Scientist: The target is a bacterial Rrf2 family transcriptional regulator: MKVSTRAEYGLRALMDLASHYGEGPVQSHDIAVRQGLPEPYLNQLMTSLRRAGLVTSKRGPTGGHVLSRAPEAIMLREAFDVLEGPAAPWWCVETDDPECIYAAGCGLRPIWQAINQAVERVLGETSLADIARVRQPAARM

The starting antibody Fv, numbered sequentially along its heavy (HC) and light (LC) chains, is: VH: QITLKESGPTLVKPTQTLTLTCTFSGFSLSTYGMGVSWIRQPPGKALEWLALIWSFDTKHNNPSLKSRLTVTKDTSKNQVVLTMTNMDPVDTATYYCARLHLDSPLDYWGQGTLVTVSS VL: DIQMTQSPSSLSTSVGDRVTITCRASQGIDNELAWYQQKPGKAPKLLIYEASKLQSGVASRFSGSGSGTDFTFTISSLQPEDVATYFCQQDFDVHTTFGQGTKLEIK

Colleague: Every structure and change in binding here is predicted, not measured.

Scientist: Is the interaction with the target likely to be reinforced by HC D57Y+T58V?

Colleague: Yes, likely reinforced, and this mutant becomes the template. HC D57 has no stable contact, whereas tyrosine grazes target D81. Valine, like threonine, brushes target A52, E78 and V82, and HC D103 gains a salt bridge to target R51. Removing a negative charge beside an acidic patch may help, though neither edit is isolated.

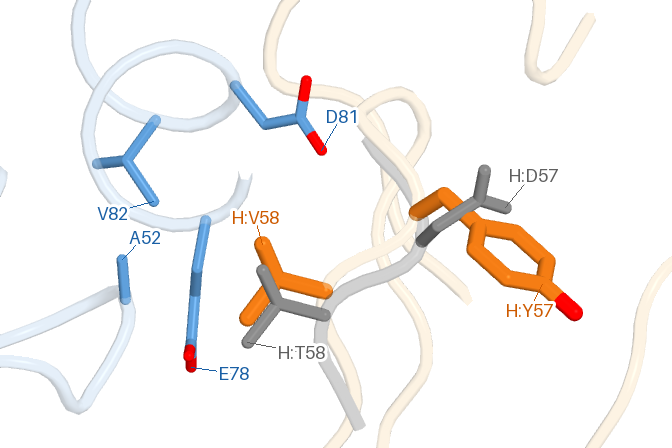
HC D57Y+T58V by target A52, E78, D81 and V82, with old side chains gray, new ones orange and target residues blue. Dashes in these pictures mark polar contacts in a single prediction; the text counts only contacts that most of the models share.

Scientist: Suppose someone swaps in HC Y32S+H60R+L102S. Would that be an upgrade for binding?

Colleague: No, a large predicted downgrade. In the template, HC Y32, H60 and L102 hydrogen-bond to target V82, A52 and R51, respectively. Small serines probably cover too little surface, but the mutant cannot be placed reliably.

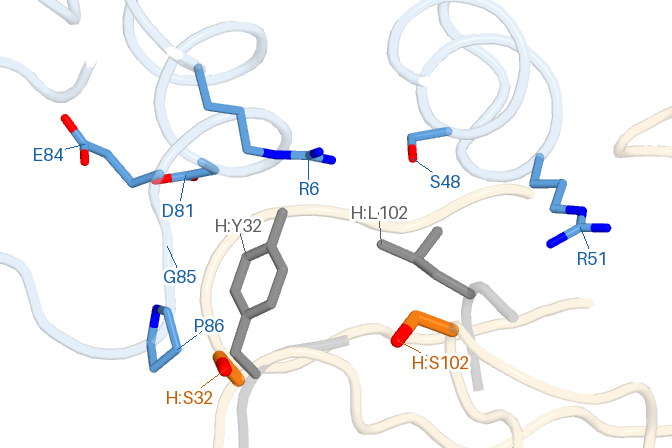
HC Y32S+L102S overlaid on the template's pose, near target S48, R51, E84 and G85.

Scientist: True or false: relative to the template, HC W54Y + LC F92E would favor binding.

Colleague: False; it is predicted to disfavor binding. HC W54 rests on target A52, and LC F92 on target R50 and S57. The new contacts are uncertain, so I cannot separate shrinking one ring from losing the other.

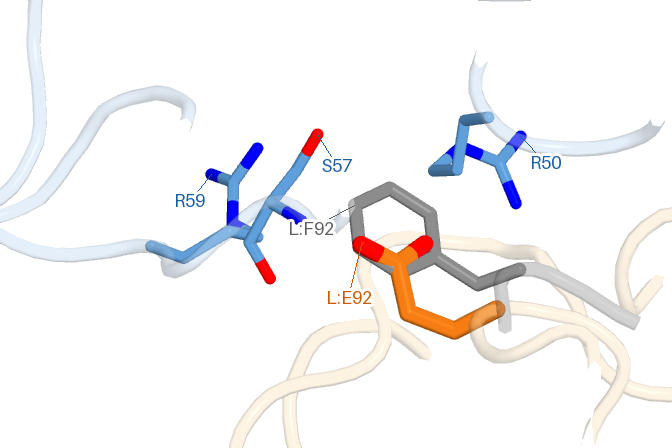
LC F92E beside target R50, S57 and R59.

Scientist: Is HC L102F likely to reinforce the interaction?

Colleague: No, it is likely to undermine it severely. Leucine nestles against target R51 and A52. Phenylalanine's placement is unclear, but its broad, rigid ring may not fit there despite being hydrophobic too.

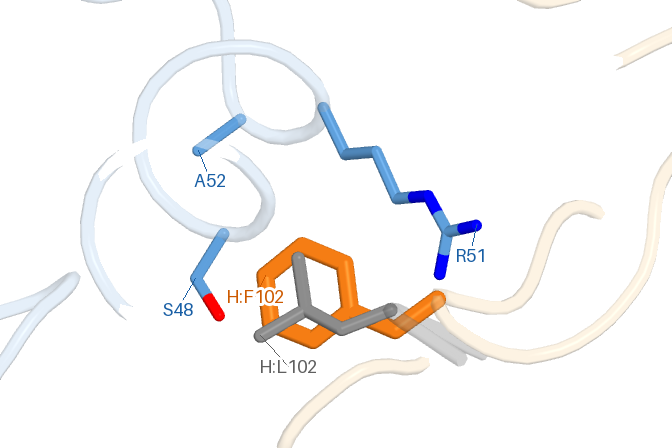
HC L102F beside target S48, R51 and A52.

Scientist: Would swapping in HC F56Y+S104G be an upgrade?

Colleague: No, a steep computed downgrade. HC F56 lies against target A52, D81 and V82, while HC S104 has no lasting contact. With no trustworthy mutant structure, both the added hydroxyl and a looser CDR-H3 are suspects.

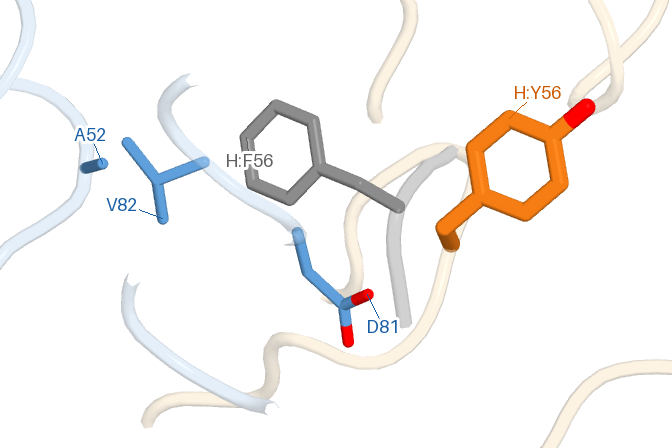
HC F56Y overlaid on the template's pose, with target A52, D81 and V82.

Scientist: True or false: HC G33R would favor binding.

Colleague: False; it is expected to disfavor binding strongly in this template. The glycine has no steady target partner and the mutant's pose is unresolved, so contacts do not explain it. Arginine may lack room in this arrangement.

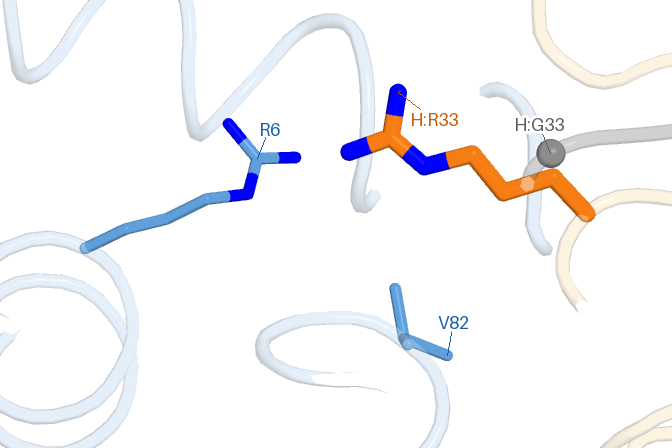
HC G33R with target R6 and V82.

Scientist: Is the interaction likely to be reinforced by HC F56D?

Colleague: No, likely badly undermined. No dependable pose emerges, but aspartate would remove the ring covering target A52 and V82 and could repel target D81.

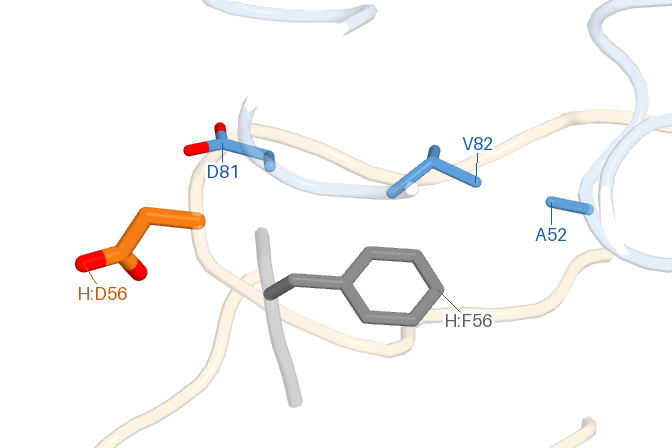
HC F56D overlaid on the template's pose, with target A52, D81 and V82.

Scientist: Suppose HC V58G+L102D goes in. An upgrade?

Colleague: No, a major predicted downgrade. HC V58 touches the target only lightly, whereas HC L102 sits against target R51 and A52. The new geometry is uncertain; glycine may loosen CDR-H2, and aspartate may be costly to bury even beside an arginine.

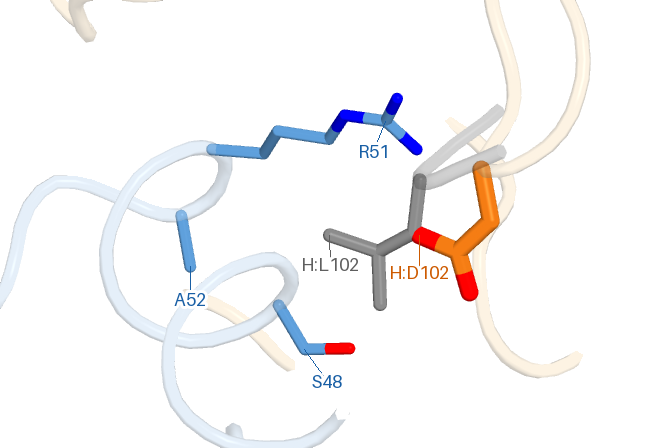
HC L102D overlaid on the template's pose, with target S48, R51 and A52.

Scientist: True or false: HC H60R alone would favor binding.

Colleague: False; it is computed to disfavor binding. Histidine hydrogen-bonds to the backbone of target A52 and leans on target G53. The longer arginine may not reproduce that fit in this template, though its position is unsettled.

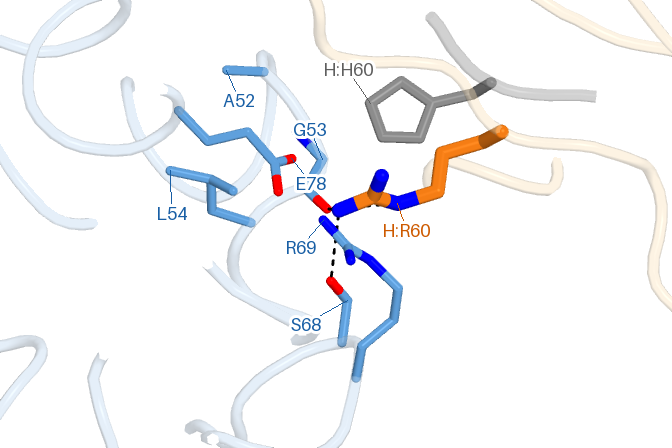
HC H60R near target A52, G53, R69 and E78.

Scientist: Is HC F56Y by itself likely to reinforce the interaction?

Colleague: No, it likely undermines it greatly, even without HC S104G. The mutant has no reliable pose, but only a hydroxyl is added, so I infer that the patch around target A52 and V82 tolerates polar groups poorly.

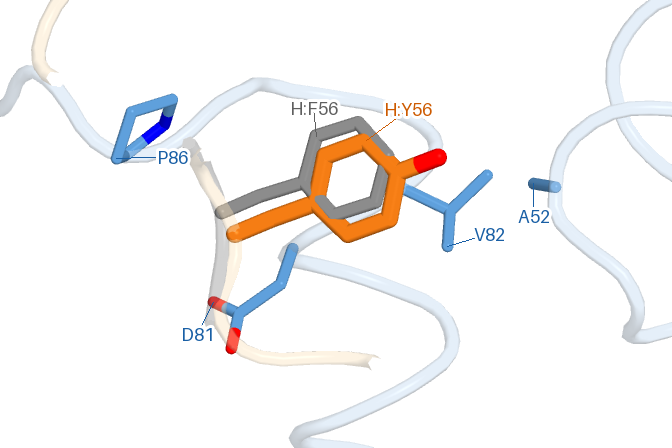
HC F56Y near target A52, D81, V82 and P86.

Scientist: Would HC Y32N + LC F92Y be an upgrade?

Colleague: No, a large modelled downgrade. HC Y32 spans target V82, E84 and G85, which asparagine may be too short to do. LC F92 also gains a hydroxyl near target R50 and S57. The new contacts are unknown, and either edit could be responsible.

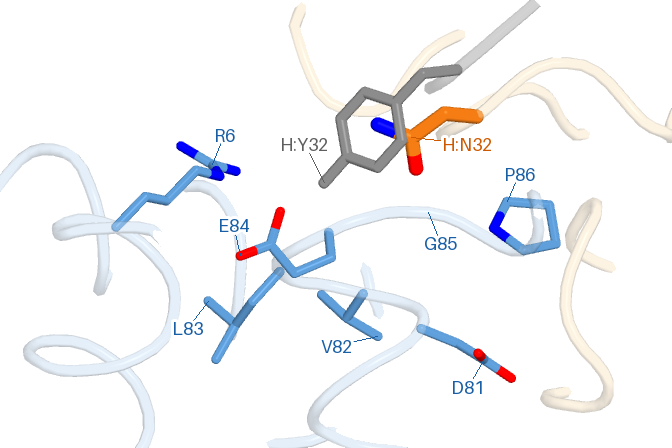
HC Y32N near target V82, E84 and G85.

Scientist: True or false: HC F56S+L102K would favor binding.

Colleague: False; predicted binding falls sharply. Both original side chains meet target A52. Making one small and polar and the other charged plausibly removes its hydrophobic cover, although no convincing pose shows this.

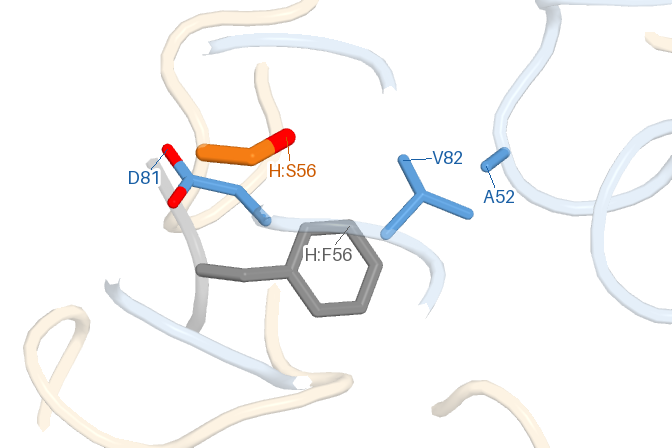
HC F56S beside target A52, D81 and V82.

Scientist: Is the interaction likely to be reinforced by HC W54Y+S55R+H60R?

Colleague: Yes, likely reinforced, and this is the new template. The pose shifts, and HC position 54 moves from target A52 to V82. HC R55 hydrogen-bonds to the backbone of target D81 and E84, where serine has no steady contact. HC R60 keeps histidine's bond to target A52 and adds a salt bridge to target E78, despite target R69 nearby.

HC S30 now meets target W91, and the backbones of HC F56 and Y57 bond to target D81. In exchange, HC Y32 loses its bond to target V82, and HC F56 leaves target A52 and V82. Arginines suit this acidic stretch, but since HC H60R alone fares worse, the edits probably depend on their context, and none earns sole credit.

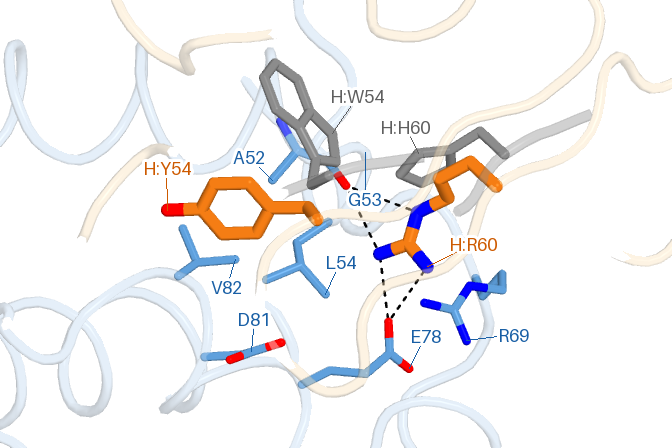
HC W54Y+H60R near target A52, R69, E78, D81 and V82.

Scientist: Suppose someone swaps in HC Y54D + LC D93E. An upgrade?

Colleague: No, a heavy predicted downgrade. HC Y54 covers target V82, while LC D93 only skims target R50. Placing a charge against valine seems the likelier cause, but the edits come together and the pose is uncertain.

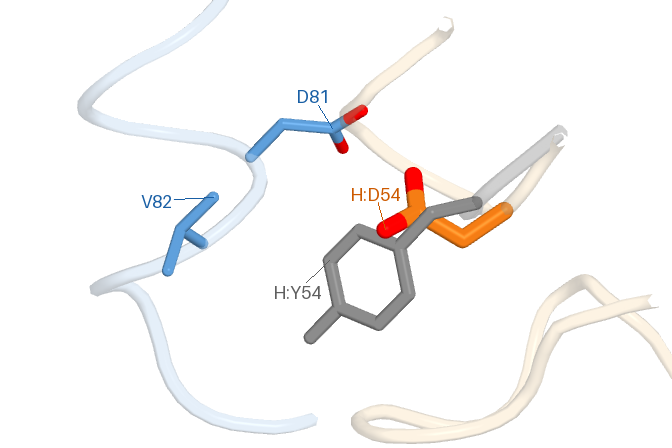
HC Y54D overlaid on the template's pose, with target D81 and V82.

Scientist: True or false: HC Y57D+V58T+L102I would favor binding.

Colleague: False; it is expected to disfavor binding. HC Y57 lies along target R77, D81 and E120, hydrogen-bonding to the last two, and aspartate keeps none of this. HC T58 loses valine's backbone bond to target D81. HC I102 retains leucine's neighbors and adds target V82, but drops the bond to target R51.

HC Y32 regains its bond to target V82, while HC R55 loses its hydrogen bonds and HC S30 leaves target W91. Together the edits seem to partly undo the shifted arrangement.

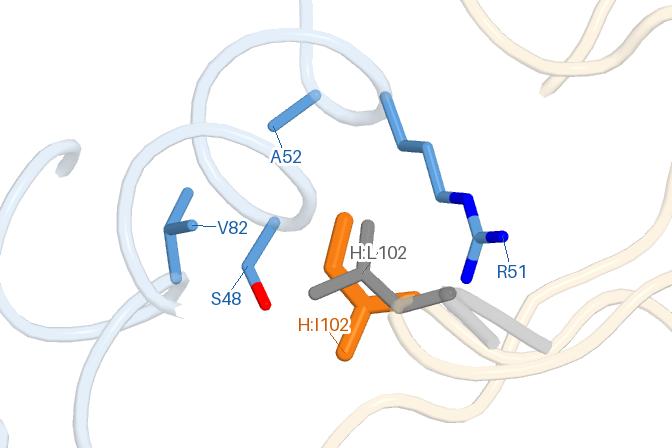
HC L102I beside target S48, R51, A52 and V82.

Scientist: Is HC G33R likely to reinforce the interaction in the current template?

Colleague: Yes, it likely does, and the mutant becomes the template. Neither glycine nor arginine holds a steady target contact, so contacts do not explain the gain. Given its earlier large loss, perhaps the shifted pose makes room for arginine.

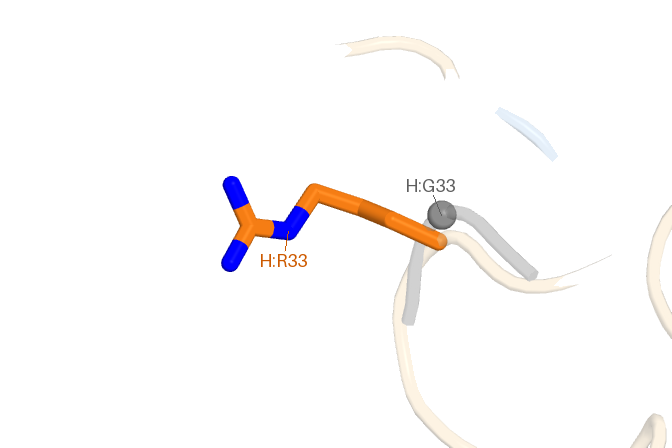
HC G33R, with no target residue close enough to draw.

Scientist: Which design comes out best overall?

Colleague: The one carrying HC G33R+W54Y+S55R+D57Y+T58V+H60R, with LC unchanged. Its predicted binding is far better than the start's, and its interface is modelled with moderate confidence: VH: QITLKESGPTLVKPTQTLTLTCTFSGFSLSTYRMGVSWIRQPPGKALEWLALIYRFYVKRNNPSLKSRLTVTKDTSKNQVVLTMTNMDPVDTATYYCARLHLDSPLDYWGQGTLVTVSS VL: DIQMTQSPSSLSTSVGDRVTITCRASQGIDNELAWYQQKPGKAPKLLIYEASKLQSGVASRFSGSGSGTDFTFTISSLQPEDVATYFCQQDFDVHTTFGQGTKLEIK

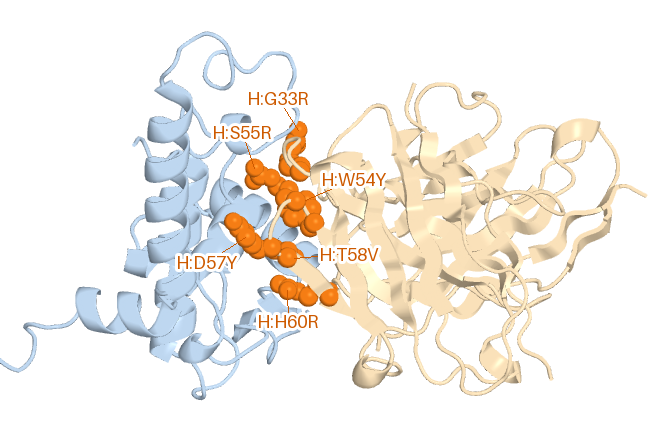
The final complex, with the target pale blue, the binder pale orange and side chains that differ from the start as orange spheres.

Scientist: So what does this target want from a binder?

Colleague: The predictions favor a CDR-H2 that hydrogen-bonds around target D81, using arginine at HC 55 and the backbone of HC 56 to 58. Around that, they favor tyrosine at HC 54 against target V82, phenylalanine at HC 56, tyrosine at HC 57 reaching target E120, valine at HC 58, and arginine at HC 60 paired with target E78. Several of these are supported only in combination.

On the basic side, leucine remains the preferred fit at HC 102, against target R51 and A52. LC F92 lies on target R50, and the acidic LC D30, E32 and D91, never varied, form modelled salt bridges among target R50, R51 and R59.

The predictions argue against polar replacements at HC 56 and a ring at HC 102 and, less directly, against charging HC 102, shrinking HC Y32 or placing aspartate at HC 54 or 57. They favor arginine at HC 33 or 60 only alongside the other CDR-H2 edits, so an edit that loses in one pose can be worth retrying in another.